User: The target is mannose-6-phosphate isomerase type II C-terminal domain-containing protein.

Target sequence: MKIVKKPWGQETWFAFTKYYVGKILFIKKGHRLSRQFHRVKHETIYTLKGKYIMELRNSKKIMKEGSVIVIPPKKIHRMYAKYGDITLVEASTPQVEDVVRLEDDYGRNK

Starting minibinder: DDDDEADVDEFMASMGLGTAEALANPQVRIFKLIVKYLAKLAKKLSKGEYKKLKKDMKKAYKKDPELALFQLALSIVAVASR

In silico complex, binder last:
């Protein structure tokens, strides 16, 4: 099990195999993740606690406790913890390095 | 709820995972977190289904904790989507 600190909070990788990855994401109020997409990584994100904005290419969705969203490859997305701290479950394919950051508040999109 | 918390505590204790020593392990803490959220969603299941789920969770975690955690996280998503 691996704990990865991020500028916006932390990830806990509770499963990390060559077939799948499972994470708990804790995101602090006021923080925005990268606006990004994945080339081949496929993921599903469930909201365990809290409320946030999922920003897509041309729209925004309010995500709340119980909300589920699928992020297939190439889908531009950004999570914004506008209303408070949030806790998410992410289940994904194993391509953990597969991220293309289009915008990043923390300078990681170079 | 309080009832859900007591049920989760009882389940964790039944596996020997309710002690301070066990909960020092991050993997055990994540297991408890997942069990807590599945217990909340168990209201959508019959009593027999929930009993079987608890039995299956116990068996899976003892056999392969990493795989069990992933399978149980997917179960949260599946039940929540119904």
């Amino acid at each position: 099990m691996k704990i990865v600190k991020k500028p916006w909070g932390q990830e806990t990788w509770f499963a990390f195999t060559k077939y799948y990855v499972g994470k708990i994401l804790f995101i602090k109020k006021g923080h925005r993740l990268s606006r990004q997409f994945h080339r081949v990584k496929h993921e599903t994100i469930y909201t365990l606690k809290g409320k946030y904005i999922m920003e897509l290419r041309n729209s925004k969705k309010i995500m709340k406790e119980g909300s589920v969203i699928v992020i297939p490859p190439k889908k531009i997305h950004r999570m914004y913890a506008k209303y408070g701290d949030i806790t998410l479950v992410e289940a994904s394919t194993p391509q953990v390095e597969d991220v293309v950051r289009l915008e990043d508040d923390y300078g990681r999109n170079k | 709820d309080d009832d859900d918390e007591a049920d989760v505590d009882e389940f964790m204790a039944s596996m020997g995972l309710g002690t301070a020593e066990a909960l020092a392990n991050p993997q055990v803490r994540i297991f408890k977190l997942i069990v807590k959220y599945l217990a909340k969603l168990a209201k959508k299941l019959s009593k027999g289904e929930y009993k079987k789920l608890k039995k299956d969770m116990k068996k899976a975690y003892k056999k392969d904790p990493e795989l069990a955690l992933f399978q149980l996280a997917l179960s949260i998503v599946a039940v929540a989507s119904r």

Reply: Every structure and every effect on binding here is a computational prediction, not a measurement.

User: Evaluate the effect of the binder change Phe70→Met on affinity for the target.

Reply: Predicted affinity decreases, so the starting design remains the reference. A flexible chain replaces an aromatic ring in helix 5. Neither design is placed reliably on the target, so contacts cannot explain the loss.

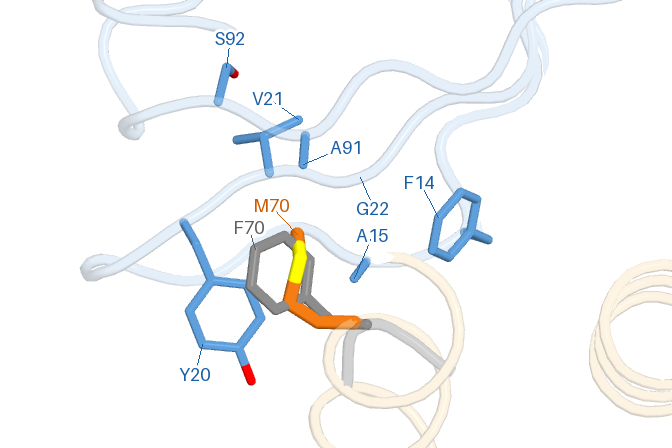
Phe70→Met near target Ala15, Tyr20 and Ala91, with the old side chain gray, the new one orange and target residues blue. Here and below, any dashes link polar atoms that lie close in one sampled model; some don't hold up in repeat predictions, and the text doesn't count them.

User: Is Phe70→Leu bad news for binding?

Reply: Yes, it is predicted to bind less well than the reference. The binding geometry is again uncertain, but two hydrophobic substitutes falling short suggests that the ring's size or flatness matters.

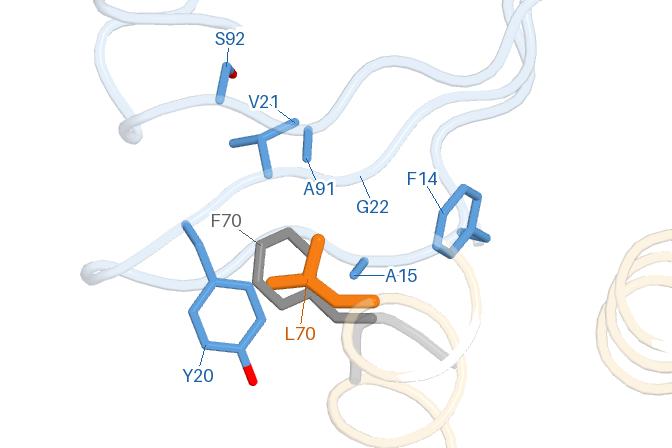
Phe70→Leu near target Ala15, Tyr20 and Ala91.

User: Do Tyr37→Ala and Leu41→Glu together reduce affinity?

Reply: No, they raise predicted affinity greatly, and this becomes the reference. The binder now has a well-defined placement, with both helix 3 residues against target Tyr46 and Glu41 hydrogen-bonding to it. Alanine may make room for that ring while glutamate supplies a polar partner, though the trial cannot separate their contributions.

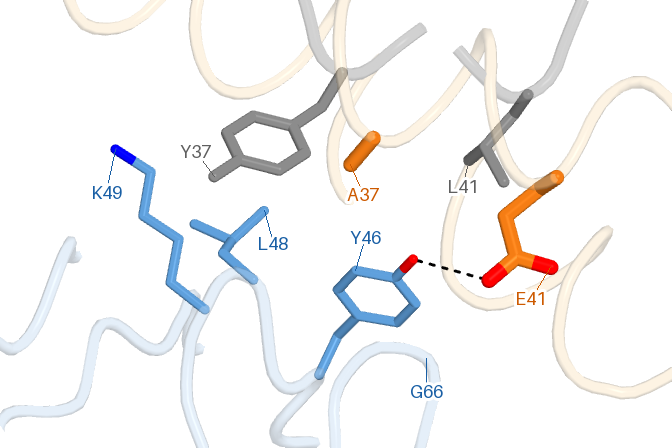
Tyr37→Ala and Leu41→Glu near target Tyr46 and Leu48.

User: State whether Gln27→Tyr with Leu69→Ile is favourable or unfavourable.

Reply: Strongly unfavourable in the prediction. In the reference, Gln27 in helix 3 rests on target Met1, and Leu69 in helix 5 on target Phe14. The variant has no dependable placement, and either the bulky tyrosine or isoleucine's branching near the backbone could be responsible.

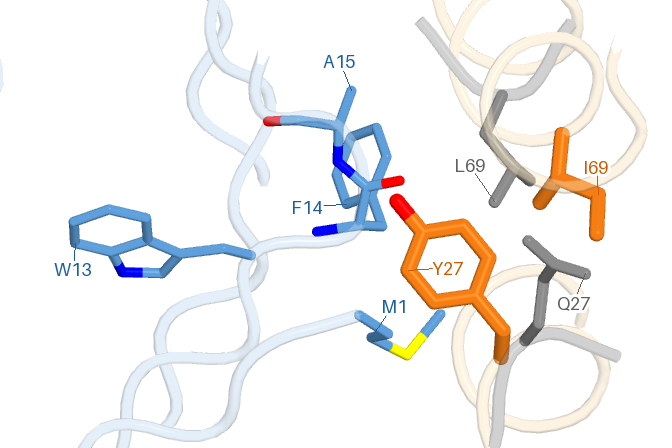
Gln27→Tyr and Leu69→Ile overlaid on the reference pose, near target Met1 and Phe14.

User: Evaluate the effect of Glu66→Gln with Leu69→Gln.

Reply: Computed affinity decreases sharply. In the reference, Glu66 touches target Ala15 and hydrogen-bonds to the backbone of target Phe16, but the variant cannot be positioned with confidence. Removing the charge may weaken that bond, or a polar residue at 69 may suit target Phe14 poorly.

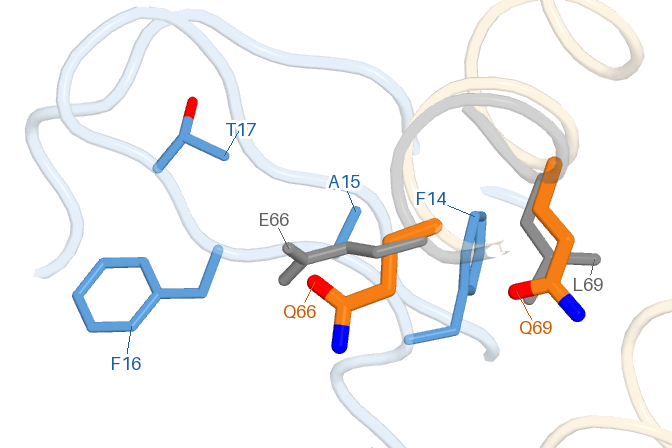
Glu66→Gln and Leu69→Gln near target Phe14, Ala15 and Phe16.

User: Is Ile34→Tyr bad news?

Reply: Yes, modelled binding weakens. Ile34 in helix 3 meets target Phe14, and tyrosine also reaches target Ile24 and Val89. However, binder Ala37 and Glu41 lose their packing against target Tyr46, and binder Ile30 leaves target Thr12. The larger ring seems to gain contacts at the expense of the rest of its helix.

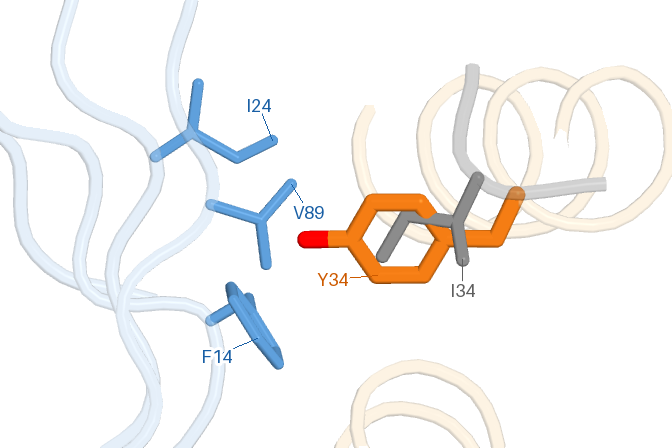
Ile34→Tyr near target Phe14, Ile24 and Val89.

User: Do Leu67→Tyr and Ser81→Leu reduce affinity?

Reply: Yes, the predicted reduction is large. In the reference's helix 5, Leu67 lies against target Tyr20, and Ser81 grazes target Val68. Both side chains grow, so crowding is plausible, but the variant's placement is too uncertain to show it.

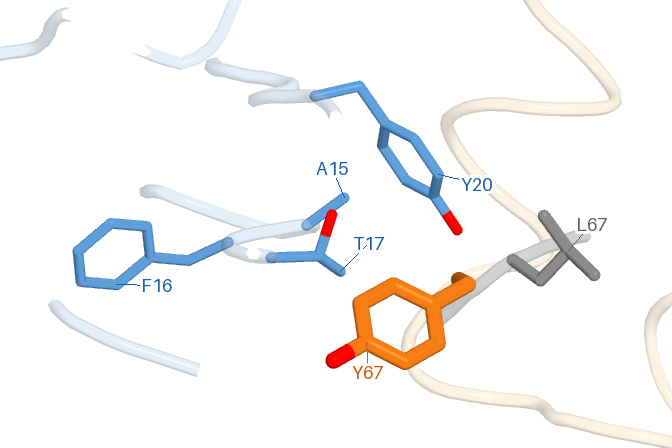
Leu67→Tyr overlaid on the reference pose, near target Thr17 and Tyr20.

User: State whether Leu33→Glu with Leu67→Ala is favourable or unfavourable.

Reply: Neither; the prediction looks neutral, and the reference stays. Position 33 in helix 3 trades hydrophobic contact with target Leu48 for a salt bridge to target Lys49. Ala67 hardly reaches target Tyr20, and binder Ile30 loses target Thr12. The charge pair may offset the lost packing.

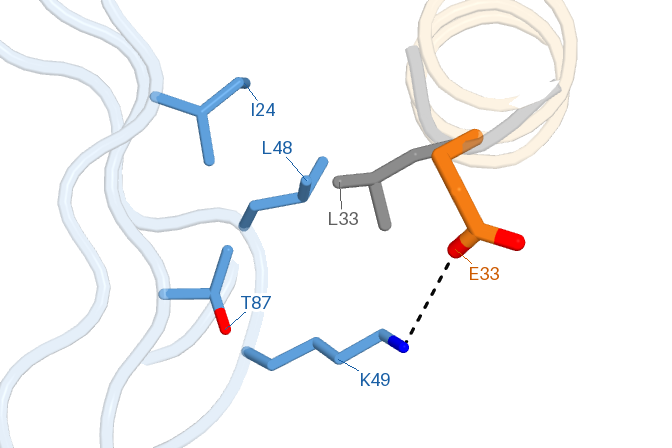
Leu33→Glu near target Leu48 and Lys49.

User: Evaluate the effect of Gln27→Val with Leu69→Trp.

Reply: Predicted affinity falls steeply. The old residues met target Met1 and Phe14, whereas the variant finds no clear binding position. Tryptophan may be too large beside Phe14, although valine, shorter than glutamine and less suited to helices, could also contribute.

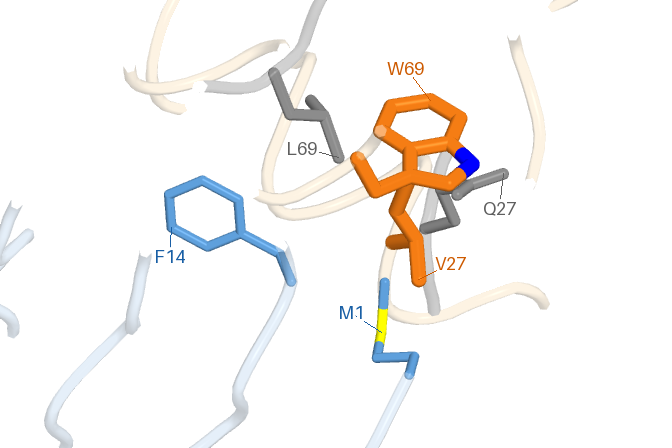
Gln27→Val and Leu69→Trp overlaid on the reference pose, near target Met1 and Phe14.

User: Is Leu67→Ala with Val77→Ile bad news?

Reply: No, it is good news for predicted binding, and both changes enter the reference. Ala67 again gives up most contact with target Tyr20. Ile77 in helix 5 sits on target Thr44 as valine did, and its extra carbon may fill that space better, though neither change is tested alone.

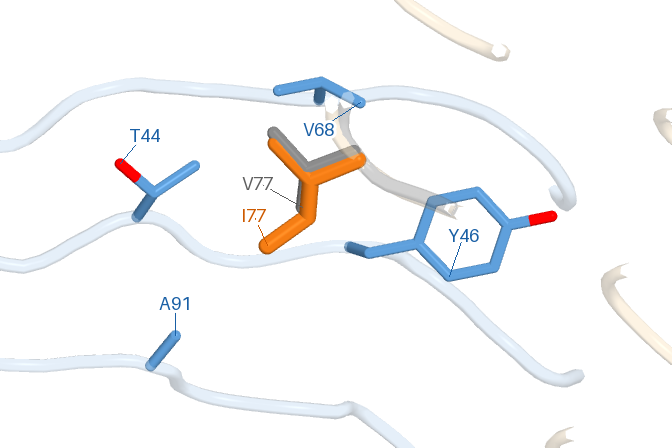
Val77→Ile near target Thr44, Tyr46 and Val68.

User: Does Ile34→Leu reduce affinity?

Reply: No, it raises computed affinity and is carried forward. Leucine keeps the contact with target Phe14, while binder Ile30 loses target Thr12 and Ile24. The contacts do not explain the gain; leucine's shape or greater preference for helices might.

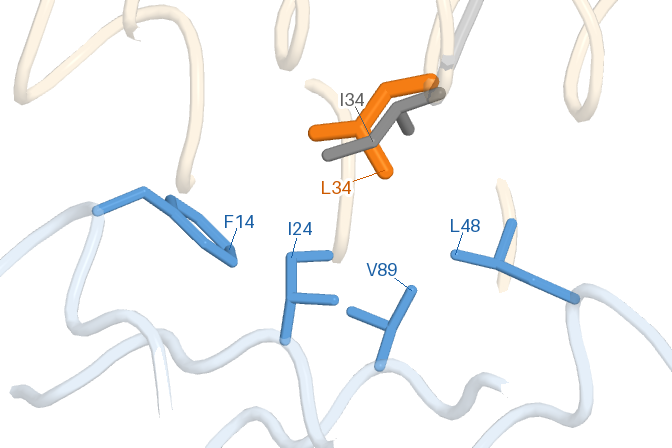
Ile34→Leu near target Phe14, Ile24 and Leu48.

User: State whether Leu69→Met is favourable or unfavourable.

Reply: Neither; predicted binding is about the same, so the reference keeps leucine. Methionine also lies against target Phe14, and binder Ile30 regains target Thr12 and Ile24. A flexible hydrophobic chain of similar size appears to be tolerated.

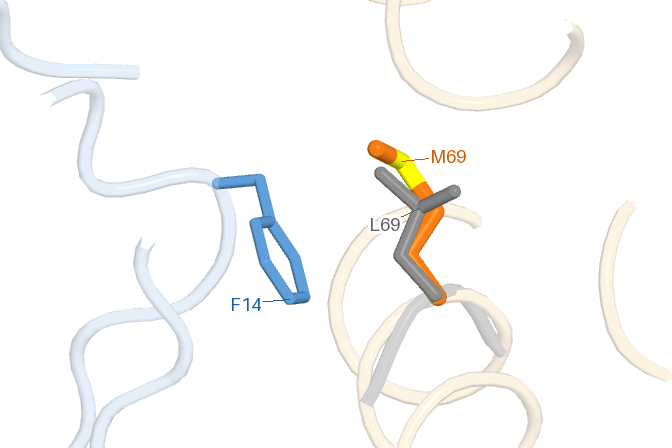
Leu69→Met beside target Phe14.

User: Evaluate the effect of Ile30→Phe with Leu69→Asn.

Reply: Expected affinity decreases greatly. Position 30 in helix 3 keeps target Met1 but exchanges target Phe14 for Thr12 and Ile24. Asn69 still touches Phe14, now with a polar side chain. Either change could deprive that ring of hydrophobic cover.

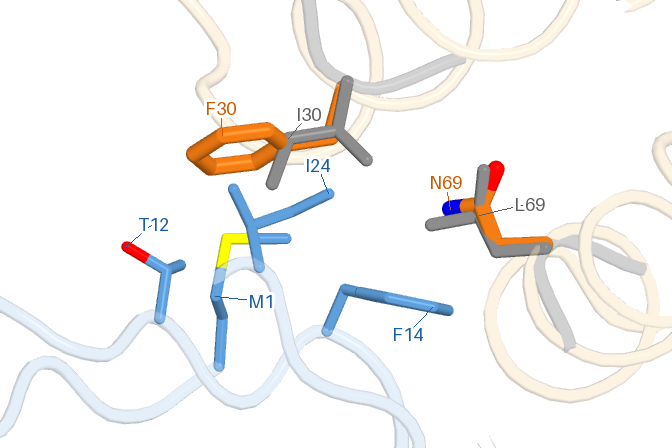
Ile30→Phe and Leu69→Asn near target Met1, Thr12, Phe14 and Ile24.

User: Is Asn25→Asp with Glu41→Gln bad news?

Reply: No, it is predicted to be neither good nor bad, and the reference stands. Loop residue 25 makes no lasting target contact in either form. Gln41 preserves the packing and hydrogen bond with target Tyr46, suggesting that the charge is dispensable. Elsewhere, binder Ile30 and Leu34 gain target Ile24 and Leu48 respectively, while binder Ala73 loses target Phe14.

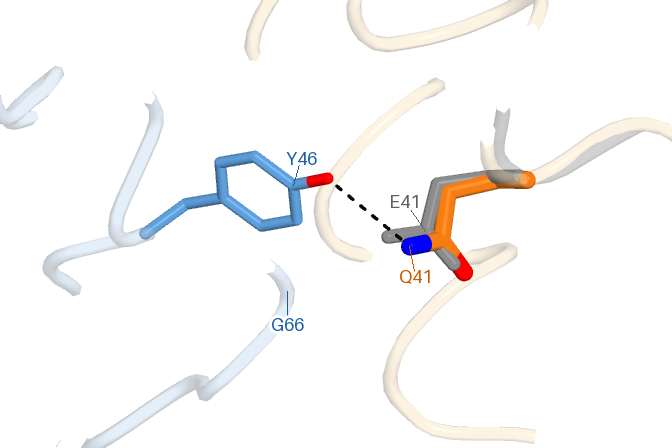
Glu41→Gln near target Tyr46 and Gly66.

User: Do Leu33→Ile and Ala80→Leu reduce affinity?

Reply: Yes, they reduce modelled affinity. Leu33 rested on target Leu48, whereas isoleucine only brushes it and target Ile24. In helix 5, Leu80 keeps target Tyr46 and adds Gly66 and Val68. Looser packing at 33 or excess bulk at 80 could explain the loss.

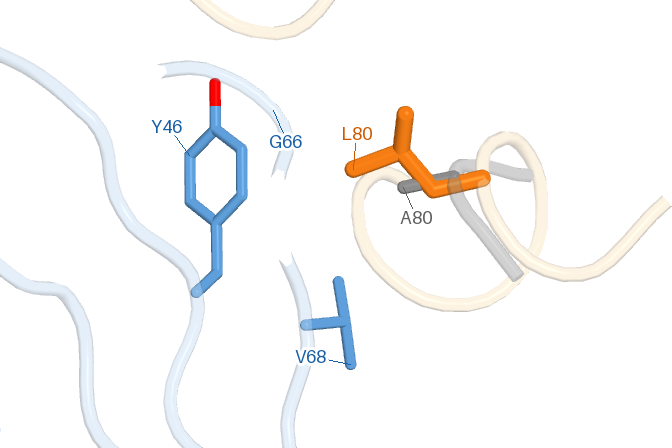
Ala80→Leu near target Tyr46, Gly66 and Val68.

User: State whether Ala80→Ile alone is favourable or unfavourable.

Reply: Unfavourable, by prediction. Isoleucine retains target Tyr46 and adds target Val68. Taken with the previous trial, this suggests that a small residue lets the helix sit better, even though larger ones touch more of the target.

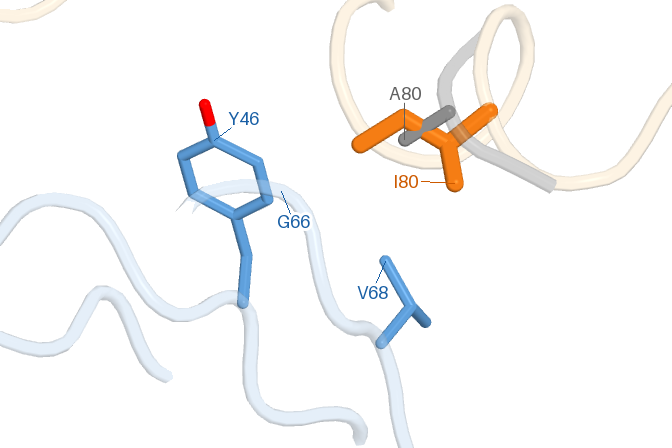
Ala80→Ile near target Tyr46, Gly66 and Val68.

User: Evaluate the effect of Leu33→Lys with Glu41→Thr.

Reply: Predicted affinity decreases. Lys33 still leans on target Leu48, but Thr41 loses the hydrogen bond to target Tyr46 and scarcely meets it. Threonine is probably too short, although lysine's positive charge near target Lys49 may also carry a cost.

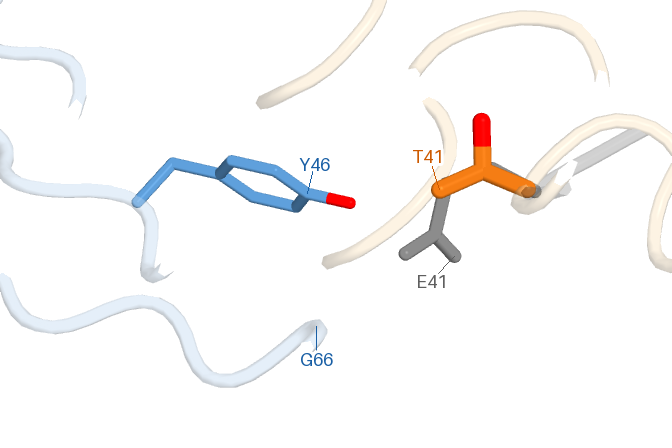
Glu41→Thr near target Tyr46 and Gly66.

User: Is Glu41→Ile with Leu69→Phe bad news?

Reply: Yes, computed binding is far weaker. Isoleucine's side chain cannot hydrogen-bond to target Tyr46 and only skims it. Phe69 keeps target Phe14 and also reaches Met1. The missing bond is a plausible cause, but so is the added bulk at 69.

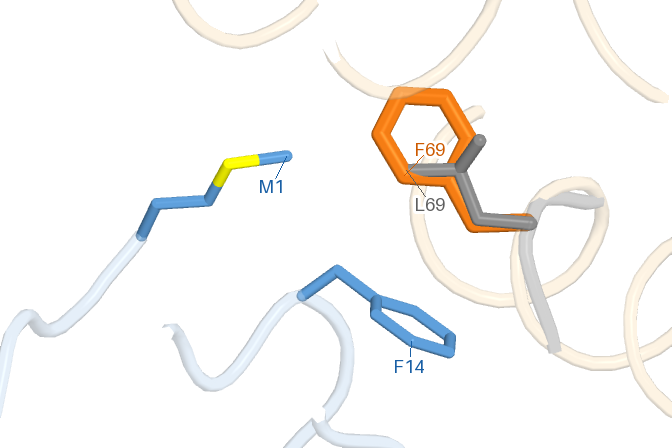
Leu69→Phe near target Met1 and Phe14.

User: Do Ile30→Trp and Ala37→Tyr reduce affinity?

Reply: Yes, predicted affinity drops a long way. Trp30 keeps target Met1 but moves from Phe14 to Thr12 and Ile24, as phenylalanine did. Tyr37 meets target Leu48 instead of Tyr46, and binder Leu33 loses Leu48. Either large ring may disturb how helix 3 lies on the target.

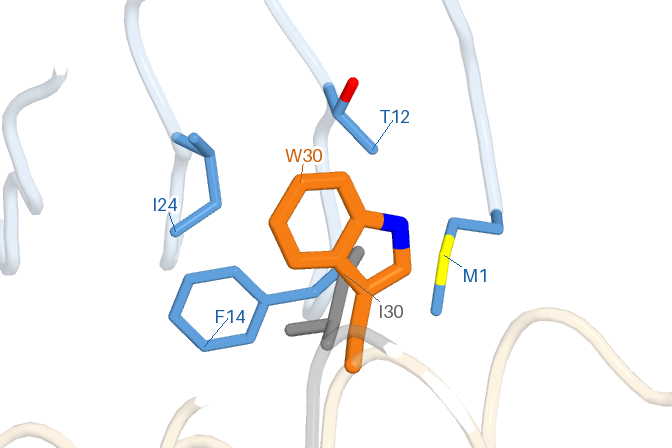
Ile30→Trp near target Met1, Thr12, Phe14 and Ile24.

User: Which design is best overall?

Reply: The design carrying Ile34→Leu, Tyr37→Ala, Leu41→Glu, Leu67→Ala and Val77→Ile. It is predicted to bind far better than the start, with a confidently modelled interface.

Its sequence: DDDDEADVDEFMASMGLGTAEALANPQVRIFKLLVKALAKEAKKLSKGEYKKLKKDMKKAYKKDPEAALFQLALSIIAVASR

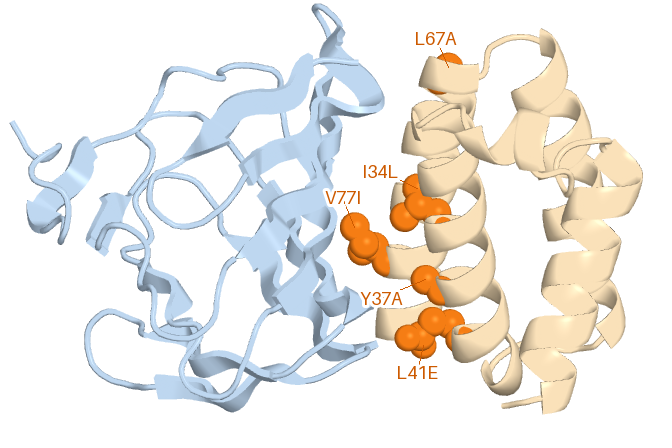
The final complex, with the target pale blue, the binder pale orange and side chains that differ from the start as orange spheres.

User: What does this target want from a binder?

Reply: The predictions favour two helices lying on the target's strands, around its Phe14 and Tyr46. Binder Ile30, Leu34, Leu69 and Ala73 cover Phe14 with aliphatic side chains. Leucine does best of those tried at 34, and methionine is tolerated at 69. Binder Ala37, Ile76 and Ala80 surround Tyr46, joined at 41 by a long hydrogen-bonding residue, glutamate or glutamine.

They also favour keeping binder Phe70, which lies over target Ala15, Tyr20, Val21, Gly22 and Ala91, and pairing binder Ala67 with Ile77, which meets target Thr44. Completing the interface, binder Gln27 and Leu33 touch target Met1 and Leu48, binder Glu66 bonds to the backbone of target Phe16, and binder Lys40 forms a salt bridge with target Glu65.

The predictions argue against tyrosine at 34, bulk at 80, and methionine or leucine at 70. Less certainly, because the changes come in pairs, they disfavour aromatics at 30 and 37, polar or aromatic residues at 69, and side chains branched near the backbone at 41 or 69. Touching more of the target does not by itself improve predicted binding.